Q: What is the target, and where does the antibody sit on it?

A: It is a LytTR family DNA-binding domain-containing protein from Pseudomonas, possibly just one domain of it. The modelled site spans strands and adjoining loops, mixing aromatic and charged side chains.

Q: Here is the target sequence: MDGITCTKGRGKPQQLPLSAFCYFKADSKYVVGFDDGGQEYLMGHLTTLKTLKDAHPELVATHRSYLAARPITAVEKAWGGGLFAKGDNFQIPISRRYAPAIRALARQN

And here is the starting antibody Fv: VH: EVQLVESGGGLVQPGGSLRLSCAASGFTFSRYYMHWVRQAPGKGLEWVAATYPSDGSTTYADSVKGRFTISADTSKNTAYLQMNSLRAEDTAVYYCARALGASPLYLAYWGQGTLVTVSS VL: DIQMTQSPSSLSASVGDRVTITCRASQSIGNFLAWYQQKPGKAPKLLIYSASNLQSGVPSRFSGSRSGTDFTLTISSLQPEDFATYYCQQSYSDSTFGQGTKVEIK

In silico complex, binder last:
């Protein structure tokens, strides 16, 4: 019922539960959701990271272009020296603005 | 369909330079990490470098730091590996690979490789 | 630097055998481990990602598991086309491959 409307490739719109996604990324004027297997799903034209986070408060912003959809359990430098938020099946960047909050979350998880 | 095609391999003398290219198609190039992995004849796989074309970030294995430079040109959907100060131990087949998703993780798609031979 | 130690370095088995290959990480890497198959003259092929997730198009006889820093690739019933070298790869911090396991079919 609480599905997220998205499109895989040239396919038709479908509904997937939030649990299908590891993270979301803003890419130009679109938002893309990624599942465990790296499959990308395009969100609707009116969807932003803000509208997603408003609808799903459990999502965690790590970067102006990223929301984590799964628990963050570690924060470490990797992949070129930037900070990455890590959880099961994902590593996404953390911008300087978000780092203190994400570190605190990782300690709690 | 995702396709990766490496080119630019060949014979080069020690101390020389060579640039490899990886032409990519079938996906949004800027959205995925690109990797180089090499394999010396009869040996195992060795990760070399990764780049994120969207922001130009790069990371390297210790064995190539300071000698190799990975880069990407999003207007040409192409990743590059500039190899300088080549040594005999750099002789290998060089593969480009794309990460499974927008994280740098898991190499889901591979090219067929290009051979670099460093020999006098 | 995270070291990945694979064992055995080679093995011989018959069609239908259960084959087990292990990989040990020098530190905790969570589930950030993948398994690859490589046949002679070919590029590697991703089999398992995130320790236990089967990549699309990979036969269900392949499976992966984790116990702490020990990871196992299992082929439940070896087939002739499974003759190959298998590699593990950590992606917790940058990337490191194990040294490989060559599987020969008798």
């Amino acid at each position: 019922m609480d599905g997220i409307t998205c499109t895989k490739g040239r396919g038709k719109p479908q509904q997937l539960p939030l649990s299908a996604f590891c993270y979301f990324k803003a890419d130009s004027k679109y938002v893309v959701g990624f599942d465990d297997g790296g499959q990308e799903y395009l969100m609707g034209h009116l969807t932003t990271l803000k509208t997603l986070k408003d609808a799903h408060p459990e999502l965690v912003a790590t970067h102006r272009s990223y929301l984590a959809a799964r628990p963050i359990t570690a924060v470490e430098k990797a992949w070129g020296g930037g900070l990455f938020a890590k959880g099961d099946n994902f590593q996404i960047p953390i911008s300087r603005r978000y780092a203190p909050a994400i570190r605190a979350l990782a300690r709690q998880n | 369909e995702v396709q990766l095609v490496e080119s630019g391999g060949g014979l080069v003398q020690p101390g020389g330079s060579l640039r490899l290219s990886c032409a990519a198609s079938g996906f949004t190039f800027s959205r995925y990490y690109m990797h180089w992995v090499r394999q010396a004849p009869g040996k195992g796989l060795e990760w070399v470098a990764a780049t994120y074309p969207s922001d130009g970030s790069t990371t390297y294995a210790d064995s190539v730091k300071g000698r190799f430079t990975i880069s990407a040109d999003t207007s040409k959907n192409t990743a590059y590996l500039q190899m300088n100060s080549l040594r005999a131990e750099d002789t290998a087949v060089y593969y480009c690979a794309r990460a499974l998703g927008a994280s740098p993780l898991y190499l889901a798609y591979w090219g067929q490789g290009t051979l670099v031979t460093v020999s006098s | 630097d995270i070291q990945m130690t694979q064992s055995p370095s080679s093995l011989s088995a018959s069609v239908g055998d259960r084959v087990t290959i292990t990989c040990r990480a020098s530190q905790s890497i969570g589930n950030f481990l993948a398994w690859y198959q490589q046949k002679p003259g070919k590029a590697p092929k991703l089999l398992i990602y995130s320790a236990s997730n089967l990549q699309s198009g990979v036969p269900s006889r392949f499976s992966g598991s984790r116990s702490g820093t020990d990871f196992t690739l299992t082929i439940s019933s070896l087939q002739p086309e499974d003759f190959a070298t298998y590699y593990c790869q950590q992606s917790y911090s940058d990337s490191t491959f194990g040294q490989g396991t060559k599987v020969e079919i008798k």

How should I read the results?

A: Structures and outcomes alike come from computation, not measurement. H: and L: mark the antibody's heavy and light chains, unprefixed residues are the target's, and numbering is sequential along each chain. Each round mutates the best design so far, the incumbent, and is compared with it.

Q: What does L:N53D do in the first round?

A: It scores far below the starting design. L:Asn53, in CDR-L2, lies at the fringe of Asp36 and Asn89. The variant has no reliable predicted pose, so the cause is uncertain, but the new carboxylate may repel Asp36.

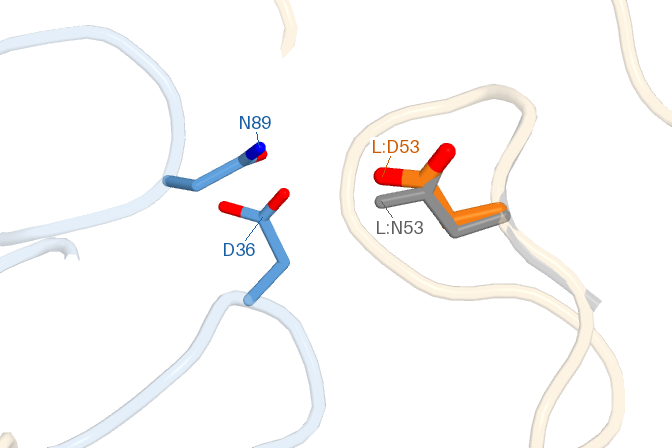
L:N53D laid onto the earlier pose, with the old side chain gray, the new one orange, and target residues Asp36 and Asn89 blue. Dashes in these pictures mark polar contacts in a single prediction; some don't hold up in repeat predictions, and the text doesn't count them.

Q: And L:S95V?

A: It is a large predicted loss. L:Ser95, in CDR-L3, only grazes Trp79, and with valine the antibody cannot be placed confidently. So faint a contact does not explain the result.

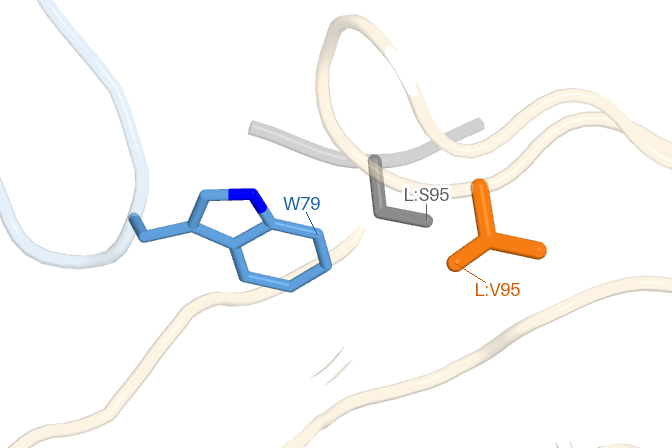
L:S95V beside the target's Trp79.

Q: How does L:Y92N fare?

A: It scores far above the starting design and becomes the incumbent. In CDR-L3, the tyrosine rests against Glu76 and Lys86 and hydrogen-bonds to Glu76. Asparagine gives that up, keeps the backbone hydrogen bonds to Lys86 and Gln91, and adds a side-chain bond to Lys86. A compact amide may suit that lysine better than a bulky ring does. Heavy-chain contacts shift too: H:Ala102 now meets Lys25, while H:Ser103 loses its bonds to Tyr23 and Gln91.

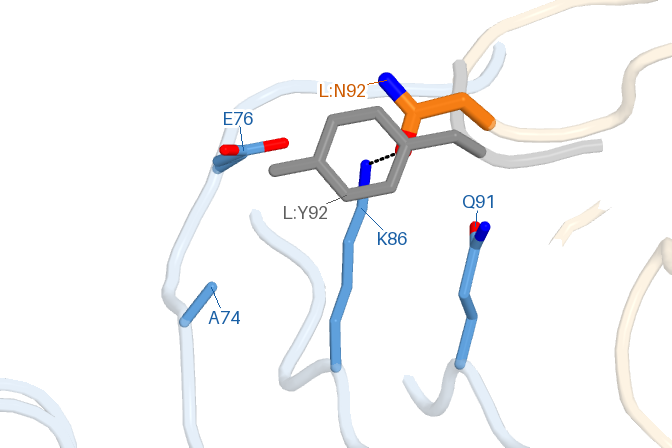
L:Y92N with the target's Glu76, Lys86 and Gln91.

Q: What about H:A102F?

A: It is predicted to destabilize the complex greatly. H:Ala102, in CDR-H3, nestles against Tyr23, Lys25 and Phe34. Phenylalanine also reaches Val32 and Glu40, but the backbone bond to Tyr66 goes, and H:Arg31 and H:Tyr32 lose their packing against Phe34. The ring probably crowds out its CDR-H1 neighbours.

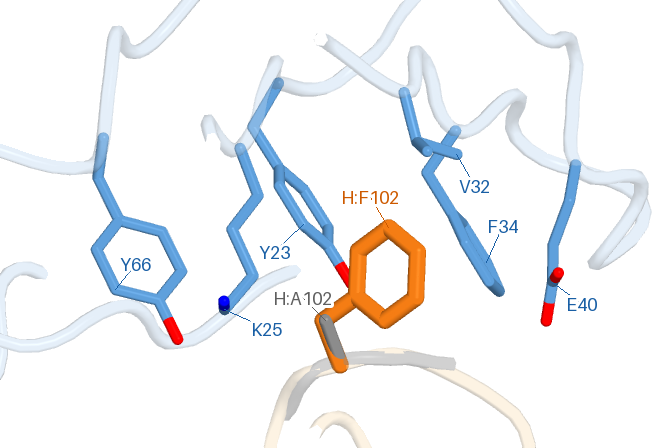
H:A102F among the target's Tyr23, Lys25, Val32, Phe34, Glu40 and Tyr66.

Q: What happens with H:S54Y?

A: It is predicted to be harmless, but no better, so the incumbent stays. The CDR-H2 serine just brushes Lys25, whereas tyrosine lies against Lys25 and Ser65 and hydrogen-bonds to the latter. Extra contact need not bring a gain.

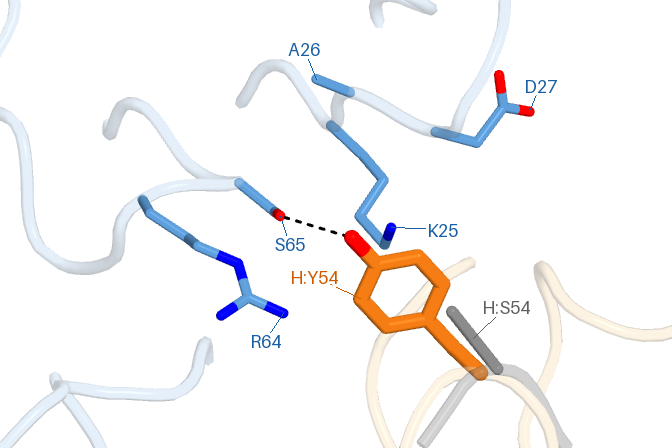
H:S54Y near the target's Lys25 and Ser65.

Q: How do H:L105I, L:S50G and L:N53R do together?

A: They bring a predicted gain, and all are carried forward. In CDR-H3, H:Ile105 keeps leucine's packing against Phe90 and Gln91. In CDR-L2, L:Gly50 gives up serine's hydrogen bond to Asn89. Where L:Asn53 hardly reaches Asn89, arginine leans on it and forms salt bridges with Asp36 and Asp88, although it also approaches the like-charged Arg70. H:Ser103 regains its bonds as well. Charge pairing is a plausible reason, consistent with L:N53D, but this round cannot assign the credit.

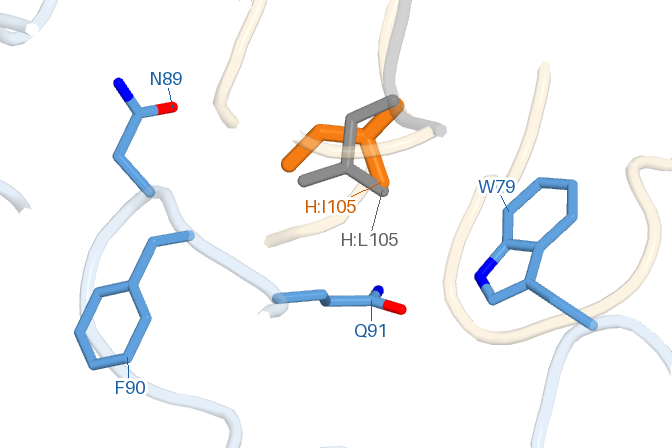
H:L105I with the target's Trp79, Asn89, Phe90 and Gln91.

Q: What comes of L:N92P?

A: It is predicted to be very harmful. L:Asn92 bonds to Lys86 and Gln91 through its backbone, and to Lys86 through its side chain. The variant yields no trustworthy pose, but proline, with a constrained backbone and no polar side chain, probably cannot maintain that arrangement.

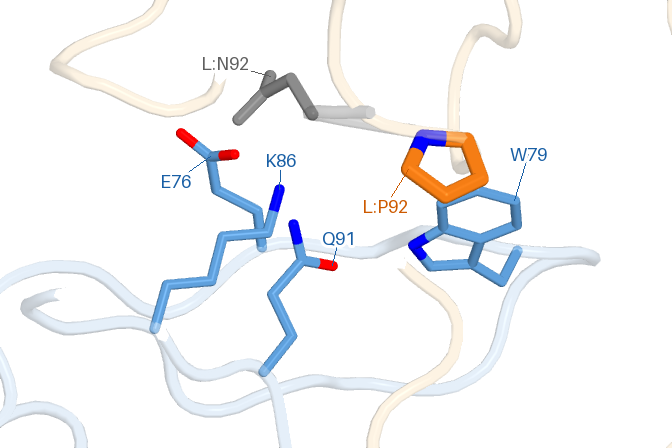
L:N92P laid onto the earlier pose, near the target's Lys86 and Gln91.

Q: And H:Y52D?

A: It is predicted to stabilize the complex and joins the incumbent. The CDR-H2 tyrosine lies against Lys25 and hydrogen-bonds to Tyr66, while aspartate makes no consistent target contact. The benefit may be indirect: the H:Arg31 backbone now bonds to Lys25, H:Ala50 meets Trp79, L:Asn31 bonds to Asp88, and L:Arg53 is no longer close to Arg70.

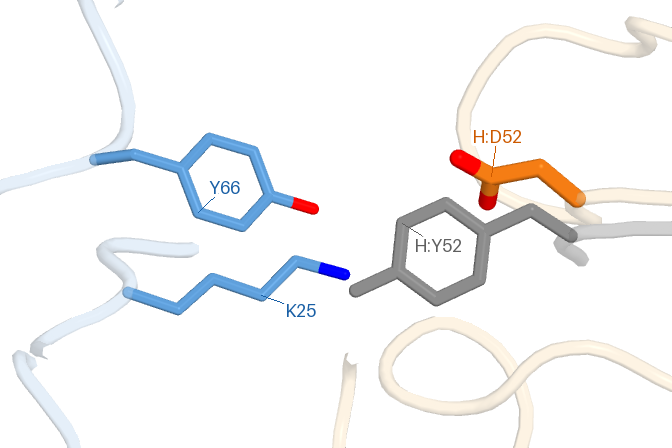
H:Y52D with the target's Lys25 and Tyr66.

Q: What about combining H:S103T, L:S91G and L:N92Y?

A: That scores far below the incumbent. In CDR-H3, threonine trades serine's hydrogen bonds to Tyr23 and Gln91 for packing against them and Ile92. In CDR-L3, glycine loses serine's contact with Trp79, and tyrosine recovers Glu76 but drops the bond to Gln91 and the side-chain bond to Lys86. Undoing the helpful L:Y92N is a likely contributor, though it is not isolated here.

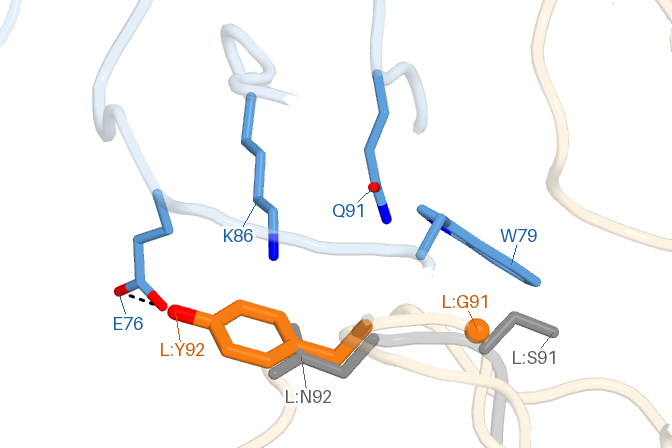
L:N92Y and L:S91G with the target's Glu76, Trp79, Lys86 and Gln91.

Q: What does L:G50S do?

A: It scores level with the incumbent, so glycine stays. Serine restores a hydrogen bond to Asn89, which glycine scarcely touches. This suggests that the earlier combined gain owes more to L:N53R, H:L105I or both.

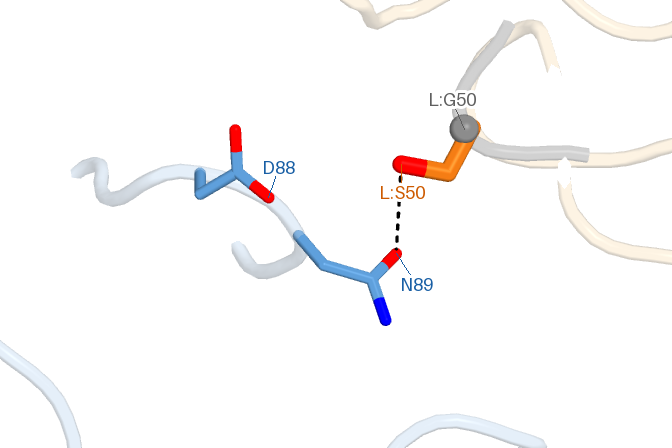
L:G50S beside the target's Asp88 and Asn89.

Q: And L:D94S?

A: The prediction is essentially unchanged, and the mutation is not kept. In this design, either residue at this CDR-L3 position only skims Trp79, so the charge seems unimportant.

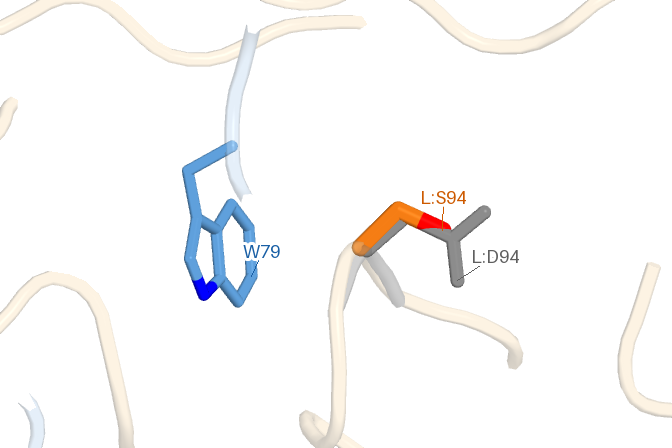
L:D94S near the target's Trp79.

Q: How does L:S91G fare alone?

A: It is predicted to be harmless, without displacing the incumbent. Glycine loses serine's packing against Trp79 but keeps the backbone bond to Gln91, which needs no side chain. The earlier combined loss therefore more likely comes from H:S103T, L:N92Y or an interplay among the mutations.

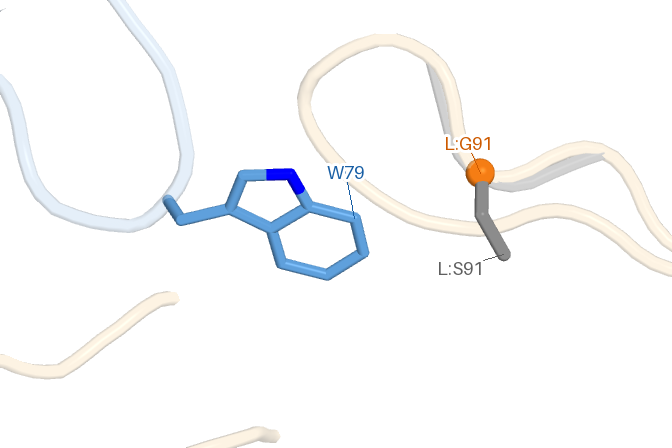
L:S91G beside the target's Trp79.

Q: What about L:S93D?

A: It brings neither a predicted gain nor a loss, and serine stays. Both residues sit against Ala78 from CDR-L3 and bond to the Trp79 backbone. Aspartate lacks serine's hydrogen bond to Lys86, apparently at little cost.

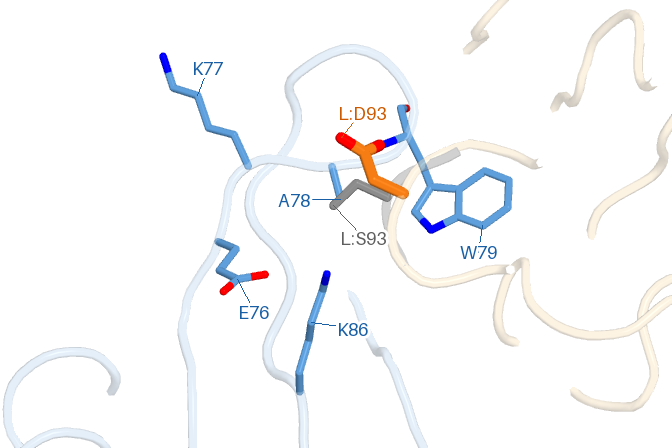
L:S93D with the target's Ala78, Trp79 and Lys86.

Q: What is the outcome for H:Y32Q, H:L100F and H:G101T together?

A: The set is predicted to be strongly destabilizing. In CDR-H1, glutamine keeps the bond to Glu40 but loses tyrosine's packing against Phe34. In CDR-H3, phenylalanine extends leucine's contact with Gly37 to Gly38. Threonine bonds to Tyr23 and presses against Phe34 and Gly38, all of which glycine only grazes. Lost aromatic packing or crowding could be responsible, but no single mutation can be blamed.

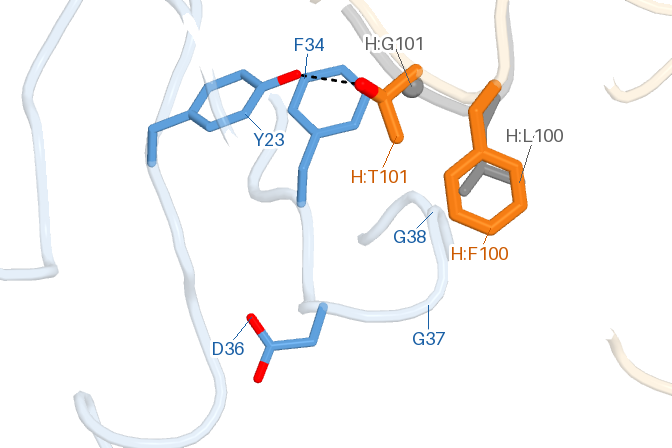
H:G101T and H:L100F with the target's Tyr23, Phe34, Gly37 and Gly38.

Q: And H:P104N?

A: The predicted loss is large. This CDR-H3 proline sits against Trp79 and Phe84, whereas asparagine makes only glancing contact with Tyr23 and Gln91. Neighbouring H:Ile105 also loses its packing against Phe90. Proline probably offers the aromatic rings a nonpolar surface while holding the loop in shape.

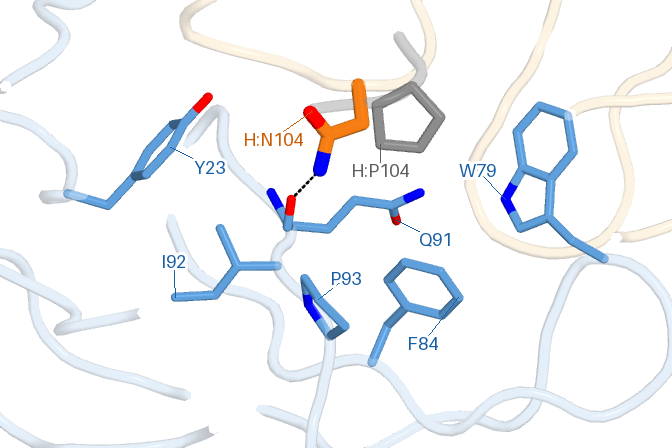
H:P104N among the target's Tyr23, Trp79, Phe84 and Gln91.

Q: How about H:S103R with L:F32L and L:G50N?

A: They score far below the incumbent. Beforehand, H:Ser103 bonds to Tyr23 and Gln91, L:Phe32 in CDR-L1 rests on Lys86 and Gln91, and L:Gly50 brushes Asn89. No dependable pose emerges afterwards. Arginine may be too large for serine's place, or the aromatic ring may be missed, but these effects cannot be separated.

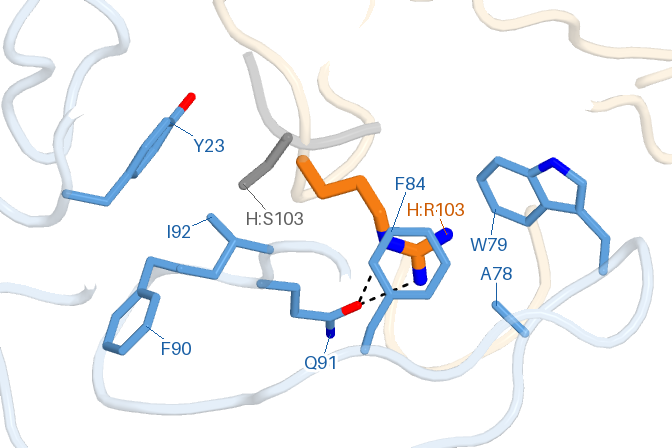
H:S103R with the target's Tyr23, Trp79, Phe84, Gln91 and Ile92.

Q: What does H:S57A do?

A: It scores about the same, leaving the incumbent in place. The CDR-H2 serine is marginally in touch with Trp79, and alanine has no persistent contact, so the hydroxyl appears dispensable.

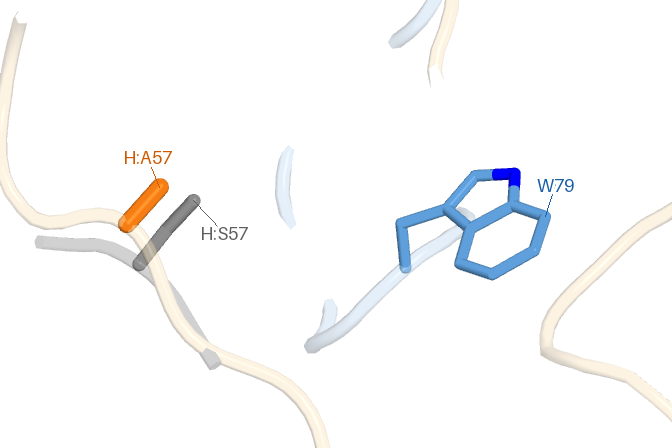
H:S57A near the target's Trp79.

Q: Which design is best overall?

A: The one carrying H:Y52D, H:L105I, L:S50G, L:N53R and L:Y92N. It scores far above the start, and its interface is predicted with confidence.

Its sequence is: VH: EVQLVESGGGLVQPGGSLRLSCAASGFTFSRYYMHWVRQAPGKGLEWVAATDPSDGSTTYADSVKGRFTISADTSKNTAYLQMNSLRAEDTAVYYCARALGASPIYLAYWGQGTLVTVSS VL: DIQMTQSPSSLSASVGDRVTITCRASQSIGNFLAWYQQKPGKAPKLLIYGASRLQSGVPSRFSGSRSGTDFTLTISSLQPEDFATYYCQQSNSDSTFGQGTKVEIK

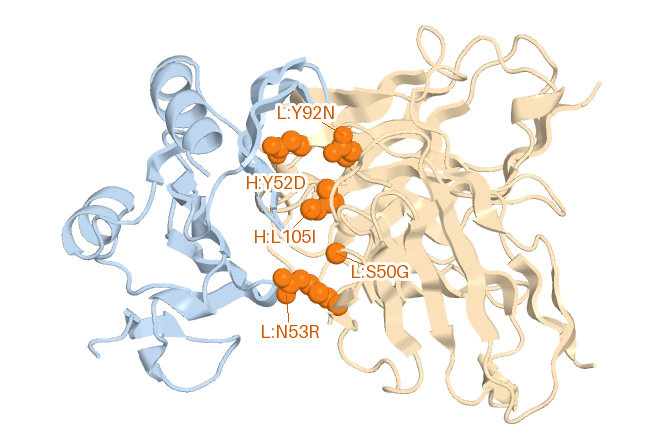
The whole final complex, with the target pale blue, the binder pale orange and side chains that differ from the start as orange spheres.

Q: So what does this target want from a binder?

A: The predictions favor a compact CDR-H3 against the target's aromatic residues: small H:Ala102 at Tyr23 and Phe34, H:Ser103 bonding to Tyr23 and Gln91, H:Pro104 on Trp79 and Phe84, and an aliphatic residue such as H:Ile105 on Phe90. Around it, they favor complementary charges, with H:Arg31 at Asp27 and Glu40 and L:Arg53 at Asp36 and Asp88. The best model also sets the rings of H:Tyr32 against Phe34 and L:Phe32 against Lys86 and Gln91. The clearest individual preferences are the small amide of L:Asn92 beside Lys86, and H:Asp52 in place of tyrosine.

The predictions disfavor an acid at L:53, tyrosine or proline at L:92, valine at L:95, a bulky ring at H:102 and asparagine at H:104. The single mutations at H:54, H:57, L:50, L:91, L:93 and L:94 are tolerated but offer no predicted gain.